# Designing a minibinder for glutathione gamma-glutamylcysteinyltransferase

Target sequence: MTADDVKKGGMTLAQLSALLSSHNNVSAQATHASDLPLDAFRKLLRTNVASPSDRLLVNYNRPEVGQQGGGHISPVAAYSQLTDRALVMDVARYRYPASWVAVPDLWRAALAVDSASGLSRGVVVVRAAGGGGVVAQAPVHAVVGRR

Starting binder sequence: MSAAEAVRLAAEDAIELARLIDPLFPGTARVVEVREIEDDGEPAVEYAVEYEEDGETRTDWYTINGDPELFALIAAQARRR

Structure prediction before any mutation:
Amino acid sequence: MTADDVKKGGMTLAQLSALLSSHNNVSAQATHASDLPLDAFRKLLRTNVASPSDRLLVNYNRPEVGQQGGGHISPVAAYSQLTDRALVMDVARYRYPASWVAVPDLWRAALAVDSASGLSRGVVVVRAAGGGGVVAQAPVHAVVGRR
Amino acid sequence: MSAAEAVRLAAEDAIELARLIDPLFPGTARVVEVREIEDDGEPAVEYAVEYEEDGETRTDWYTINGDPELFALIAAQARRR
């Protein structure tokens, strides 16, 4: 996926998963929102934010969360079970500030069908390959000796 | 961990994720400022991301609003080892 490809059409959930998995130290598990009832989506959020190592990306339709535009991909940095809100956190070059989004709204936005694939949007859980580390960190040479 | 430190870690993680998924994302992007502030009388954290684009240094500023319980959740959910 090139920069020009992203500008022209964005990424489907499958393309996002493939791009993430192309990095040497990254594994990615994509789930379409059509396969995640709302309570399962809440559980995924709880499980992700309880993990010190997993990261979560959401692929969603922006109007469903009060943003202008169309499909977008953002990190989810936090989840409040008390208020049922997720922190959607874009950085640099993105037009929207970080915002707390009601989870039913975020889920509905992820259910939106992506016309490029004919499938719903969804989420991607991102892990270090081998299940433990930080995402996309350049390794220090000495790290290879710790197996 | 303070709310500012937790937001810095969350922003650094978001930058790392953006680098993985956006070929146009600037490789020089980094968090350069994080401050606890009040925004219209409500607690907030302000943070700045500096990056180079088109030969110029740019700084984008962001604000996360919330109450102390939400910032405590960000701190508790920080993903640093």

Every structure and outcome here reflects a computer model's view of the interface, and none is a laboratory measurement.

## The first helix and the sheet

Trial 1. Would I15T and I64Y improve the starting design, our first reference?

Prediction: Probably not; it looks far worse. In the reference, binder Ile15 rests against target Val91, and Ile64 against target Leu87, Met89 and Ala98. The variant has no reliable pose, so it is unclear whether the polar threonine or the bulky tyrosine is responsible.

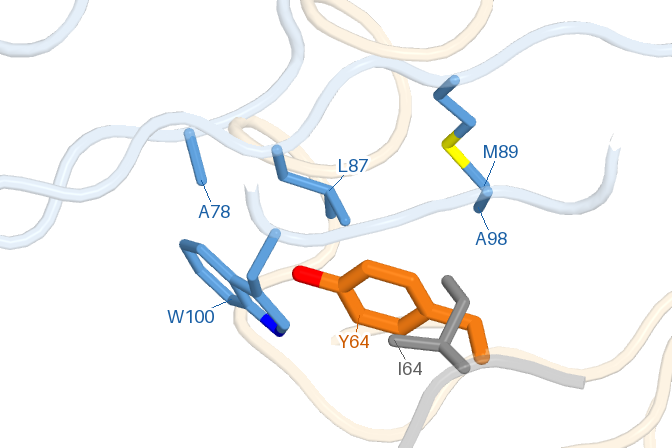
I64Y overlaid on the reference pose near target Leu87, Met89 and Ala98, with the old side chain gray, the new one orange and target residues blue. Here and below, any dashes link polar atoms that lie close in one sampled model; a bond that most other predictions lack is treated as absent in the text.

Trial 2. If we introduce A18M and Y47L, should we expect improvement?

Prediction: Yes, improvement is expected. Ala18, in the binder's first helix, has no lasting contact, whereas methionine reaches target Pro75 and Tyr94. On the second strand, Leu47 only grazes target Met89, which tyrosine packs against. The added nonpolar contact may outweigh that loss. Both substitutions enter the reference.

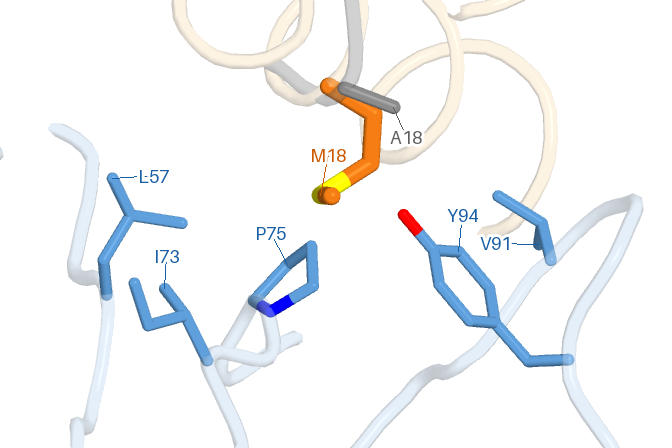
A18M near target Pro75, Val91 and Tyr94.

Trial 3. Does the Y62F and I64V variant bind less or more avidly than the reference?

Prediction: More avidly. On the binder's third strand, Phe62 keeps target Val91 but gives up tyrosine's contact with Pro97 and hydrogen bond to the Ala92 backbone. Val64 meets target Leu87 and Met89 instead of Ala98. The trimmed pair may fit this nonpolar surface better, and both are carried forward.

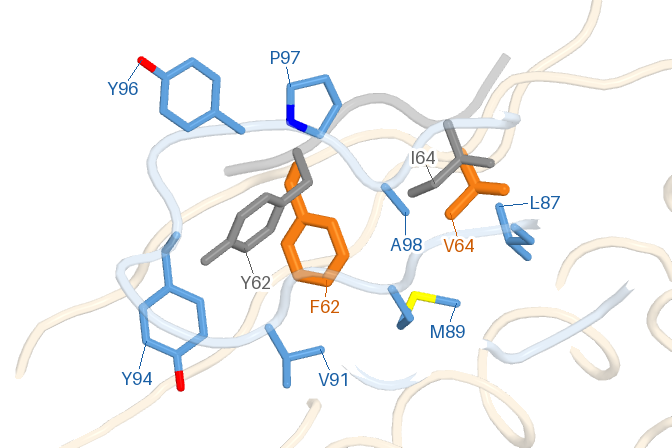
Y62F and I64V beside target Leu87, Met89, Val91 and Ala98.

## The loop and the helices flanking it in the interface

Trial 4. What happens to binding with L24E and L70D?

Prediction: It likely goes up. In the binder's second helix, Asp70 retains leucine's contact with target Trp100 and adds a salt bridge to Arg85. In the loop, Glu24 trades leucine's contacts with target Val6 and Met11 for a backbone hydrogen bond to Arg93. The pose shifts, bringing binder Met18 against target Asp90 and Tyr94. The new charge pair plausibly helps, though neither substitution is tested alone. Both join the reference.

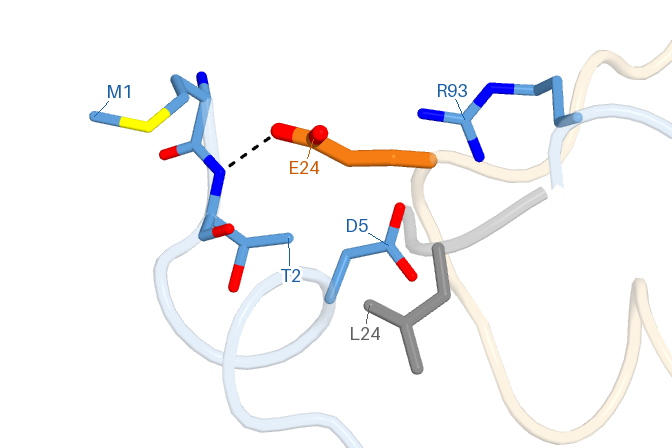
L24E near target Arg93, with the old binder overlaid on the new pose.

Trial 5. Are D70F and R81N likely to harm binding?

Prediction: Yes, they are likely harmful. Phe70 lies against target Ser80, Thr83 and Trp100 but cannot form aspartate's salt bridge to Arg85, suggesting that charge is worth more here than bulk. Asn81 merely brushes target Arg55, where the binder's arginine has no stable contact. The reference stays.

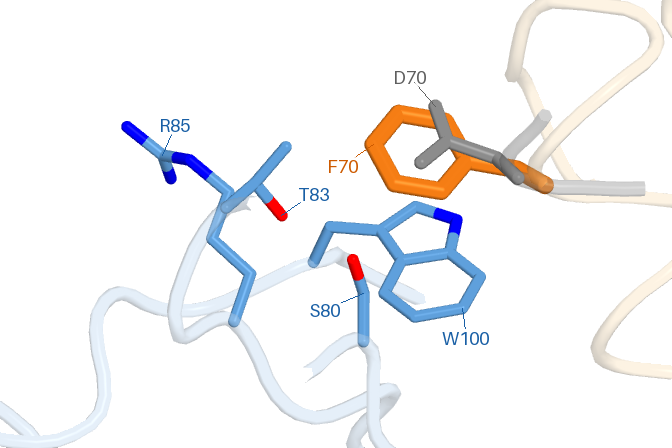
D70F among target Ser80, Thr83, Arg85 and Trp100.

Trial 6. True or false: I21V with E24D would outperform the reference.

Prediction: False, it would underperform. Val21 keeps target Leu16 and Leu20 but loses isoleucine's reach to Lys8, Leu57 and Ile73, perhaps leaving this largely hydrophobic patch underfilled. Asp24 loses the backbone hydrogen bond to target Arg93, and the pose moves.

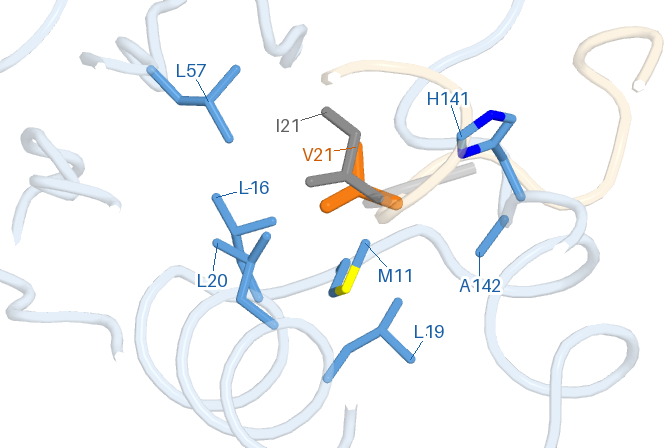
I21V near target Leu16, Leu20 and Leu57.

## The sheet and its neighbors

Trial 7. Would D13E and E50K make the binder better?

Prediction: Probably not; it looks worse. In the first helix, Glu13 preserves aspartate's salt bridge to target Arg55 but not its close packing, and the binder shifts. Position 50 has no lasting target contact before or after. Side-chain length may matter at 13, although the charge reversal at 50 could also contribute.

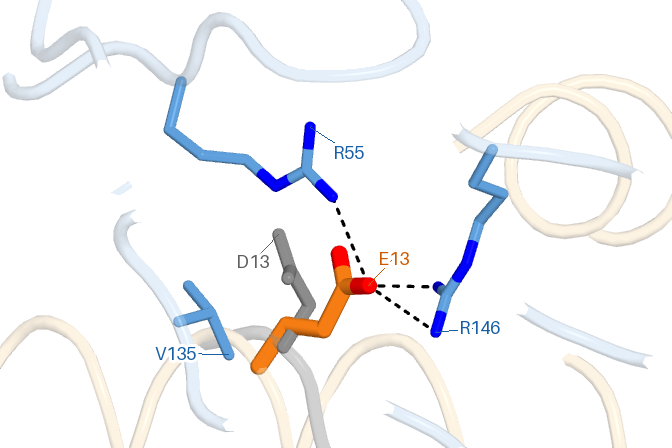
D13E beside target Arg55.

Trial 8. Should we expect improvement from F62V and V64A?

Prediction: No, expect a decline. In the current reference, binder Phe62 covers target Met89, Val91, Pro97 and Ala98, while Val64 meets Leu87. Their smaller replacements only skim the target, and the pose changes. Trimming this far probably leaves too little side chain to fill the space.

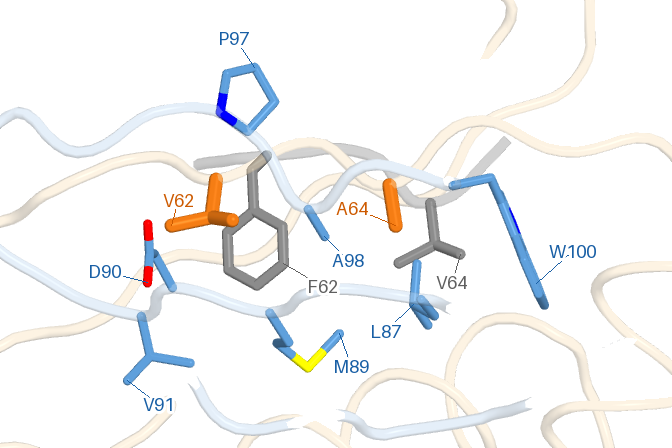
F62V and V64A facing target Leu87, Met89, Val91 and Pro97.

Trial 9. Do E53Y and R81A make binding less or more avid?

Prediction: Less avid. Tyr53, on the second strand, lies against target Arg93 but forfeits glutamate's salt bridge, and binder Asp22 loses its own bridge to that arginine. Position 81 has no persistent contact either way, so lost charge pairing is the likelier explanation.

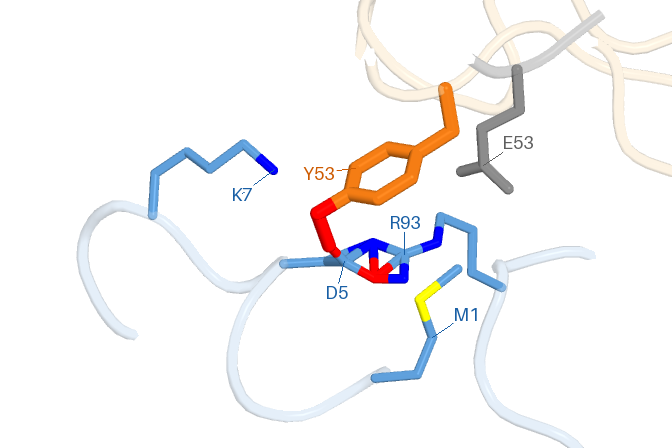
E53Y beside target Arg93.

Trial 10. What happens to binding with L17G and F25L?

Prediction: It likely drops sharply. Gly17 gives up leucine's packing against target Arg55 and Pro75, and glycine tends to destabilize helices. In the loop, Leu25 loses phenylalanine's hold on target Val91, Ala92 and Tyr94, only grazing Arg93. The pose shifts, and either loss could be decisive.

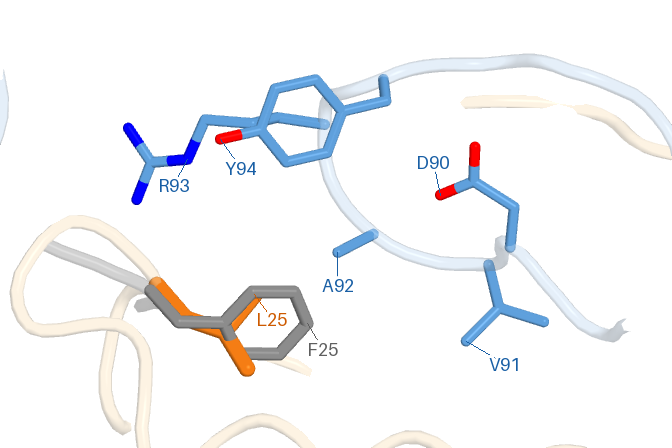
F25L near target Val91, Ala92, Arg93 and Tyr94.

Trial 11. Are E24N and N65Y likely to be harmful?

Prediction: Yes, binding likely weakens. Asn24 touches target Lys7 and loses the backbone hydrogen bond to Arg93. On the third strand, Tyr65 keeps asparagine's backbone hydrogen bond to target Trp100. The loop seems the likelier cause, but since the lost bond uses the backbone, any side-chain effect is probably indirect.

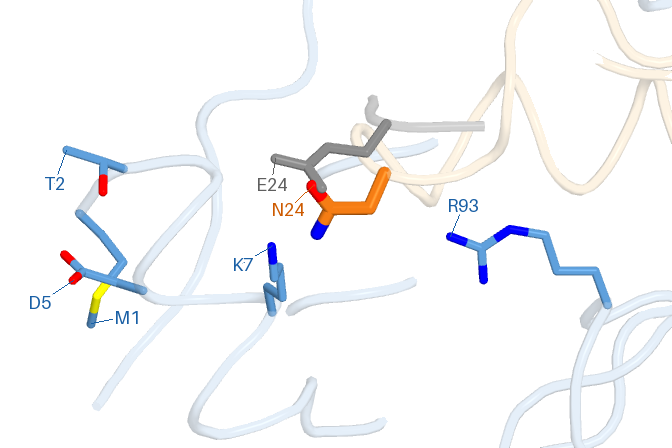
E24N near target Lys7 and Arg93.

## Along the two helices

Trial 12. True or false: A11S with A14R would outperform the reference.

Prediction: False, it would fall far short. Ser11, like alanine, scarcely touches target Met89 and Val91. Arg14 extends alanine's contact with target Pro75 to Ala77, Met89 and Val91, but brings positive charge close to Arg55. Repulsion or crowding may outweigh the extra contact.

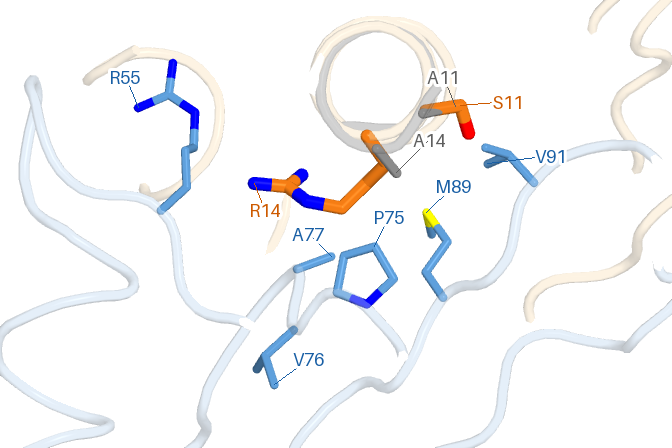
A14R and A11S near target Arg55, Pro75, Met89 and Val91.

Trial 13. Would Y51L and D70M make the binder better?

Prediction: Probably not; it looks much worse. On the second strand, Leu51 loses tyrosine's contacts with target Ala92 and Arg93. Met70 keeps target Trp100 but not the Arg85 salt bridge. The pose moves, perhaps because two separate anchors weaken together.

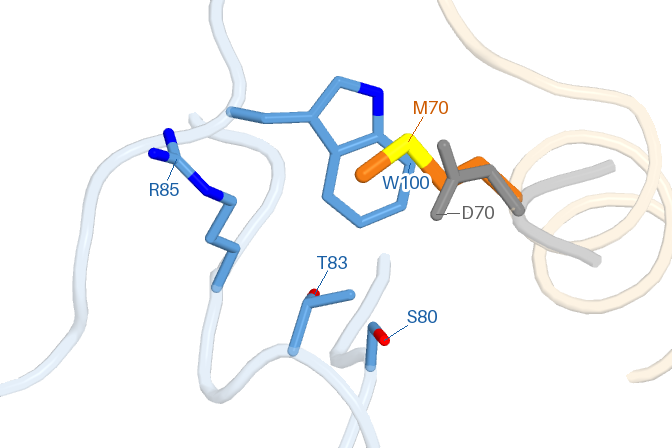
D70M beside target Arg85 and Trp100.

Trial 14. If we introduce D13L and Q77E, should we expect improvement?

Prediction: No, expect a steep decline. Leu13 still touches target Arg55, without the salt bridge. Glu77 keeps target Val49 and gains Ala77, but loses glutamine's hydrogen bond to the Tyr79 backbone, possibly because glutamate lacks the amide donor. Binder Arg79 also loses its hydrogen bond to the backbone of target Ser51.

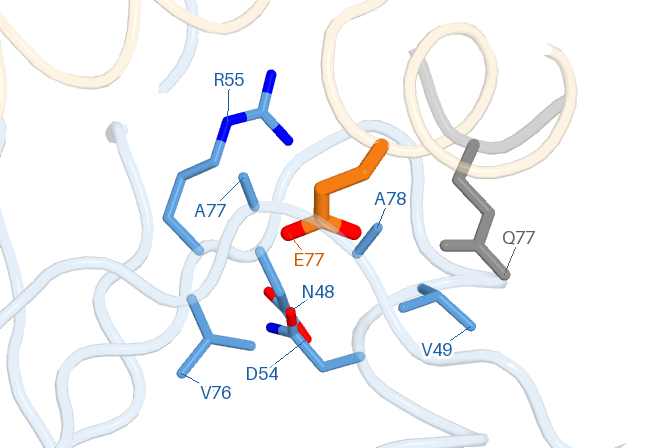
Q77E near target Val49, Ala77 and Ala78.

Trial 15. Does the A10H and D70W variant bind less or more avidly than the reference?

Prediction: Far less avidly. His10 presses against target Ala77, which alanine only brushes. Trp70 contacts target Thr83, Arg85 and Trp100 but, like phenylalanine and methionine, offers no salt bridge. Binder Ile15 also loses target Val91, so histidine may be crowding the first helix.

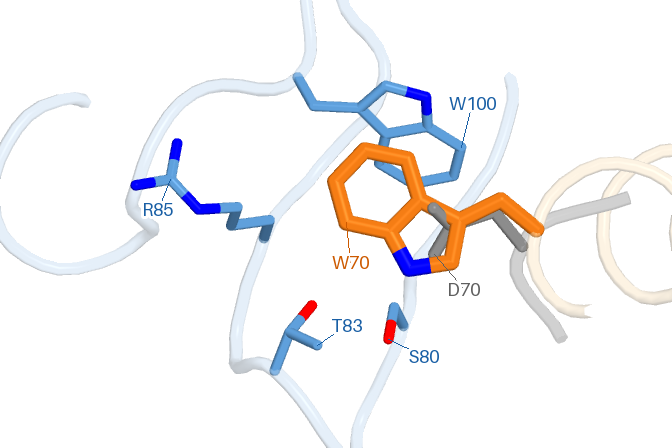
D70W among target Thr83, Arg85 and Trp100.

Trial 16. What happens to binding with A14D and L20Q?

Prediction: It likely falls steeply, even though Asp14 keeps target Pro75 and gains a salt bridge to Arg55. The binder's Leu20 nestles against target Leu20, His23, Val134 and Ala136, with a backbone hydrogen bond to His23; glutamine exchanges all this for contact with Arg146. The pose shifts, plausibly because a hydrophobic anchor is gone.

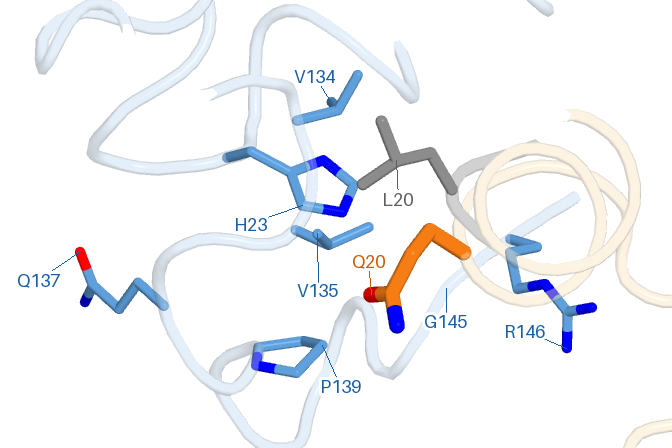
L20Q near target His23, Val134 and Arg146.

## The strands and both helices

Trial 17. Are E33D and T57P likely to harm binding?

Prediction: No, they are likely neutral. These binder positions, on the first and third strands, make no lasting target contact before or after, which may explain the tolerance. The reference is unchanged.

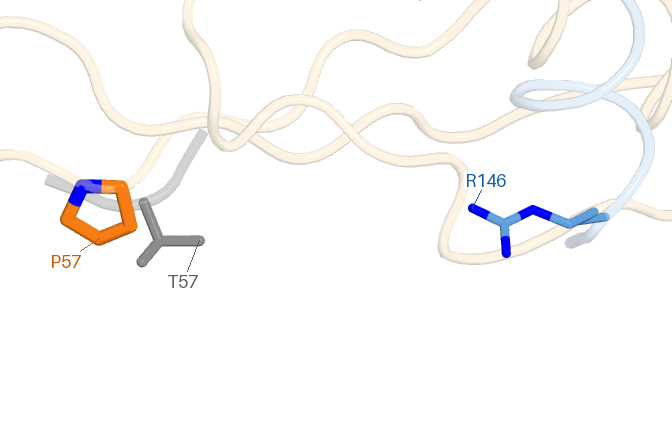
T57P with target Arg146.

Trial 18. True or false: L17Q with I74F would outperform the reference.

Prediction: False, it would do far worse. Gln17 keeps target Arg55 and Pro75 and adds Leu57. Phe74 keeps target Leu87 and Trp100 and adds Ala77 and Ala78. Yet the pose shifts, and binder Ile15 and Met18 lose contacts. A polar amide against nonpolar residues, or an oversized ring, could be responsible.

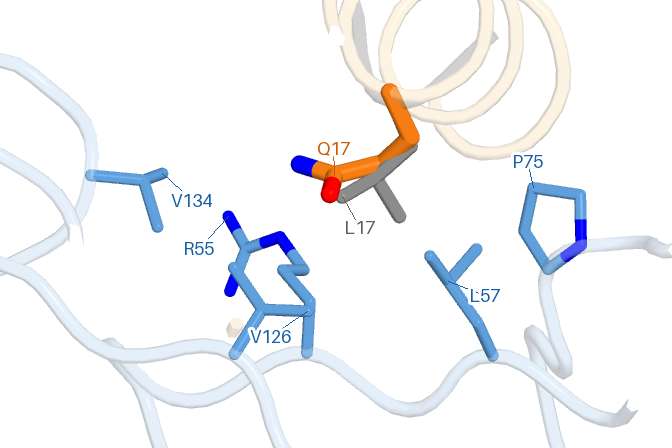
L17Q near target Arg55, Leu57 and Pro75.

## What the target wants from a binder

The best design comes from trial 4. It carries A18M, L24E, Y47L, Y62F, I64V and L70D, and is predicted to be far better than the start, with a confidently modelled interface.

Final binder sequence: MSAAEAVRLAAEDAIELMRLIDPEFPGTARVVEVREIEDDGEPAVELAVEYEEDGETRTDWFTVNGDPEDFALIAAQARRR

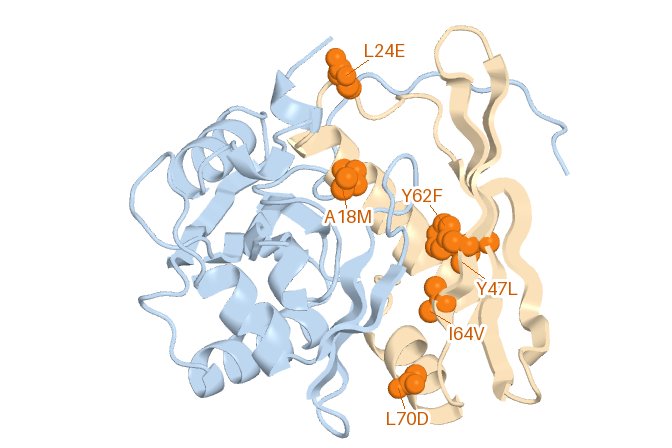
The final complex, with the target pale blue, the binder pale orange and side chains that differ from the start as orange spheres.

Because substitutions come in pairs, individual preferences are inferences. The predictions favor nonpolar binder residues of fitting size: Leu17 and Met18 against target Pro75, Leu20 and Ile21 around target Leu20, and Phe62, Val64 and Ile74 across target Leu87, Met89 and Val91. Aromatic Phe25 and Tyr51 suit the target loop around Ala92.

They also favor acids facing target arginines: Asp13 at Arg55, Asp22 and Glu53 at Arg93, and Asp70 at Arg85. Binder Glu24 fares better than the shorter residues tried, and Gln77 supplies a hydrogen bond to the target's backbone.

The predictions argue against shrinking the hydrophobic anchors or making them polar, trading salt bridges for bulk, and replacing binder Ala14 with a charged residue. Extra contacts alone do not ensure better predicted binding.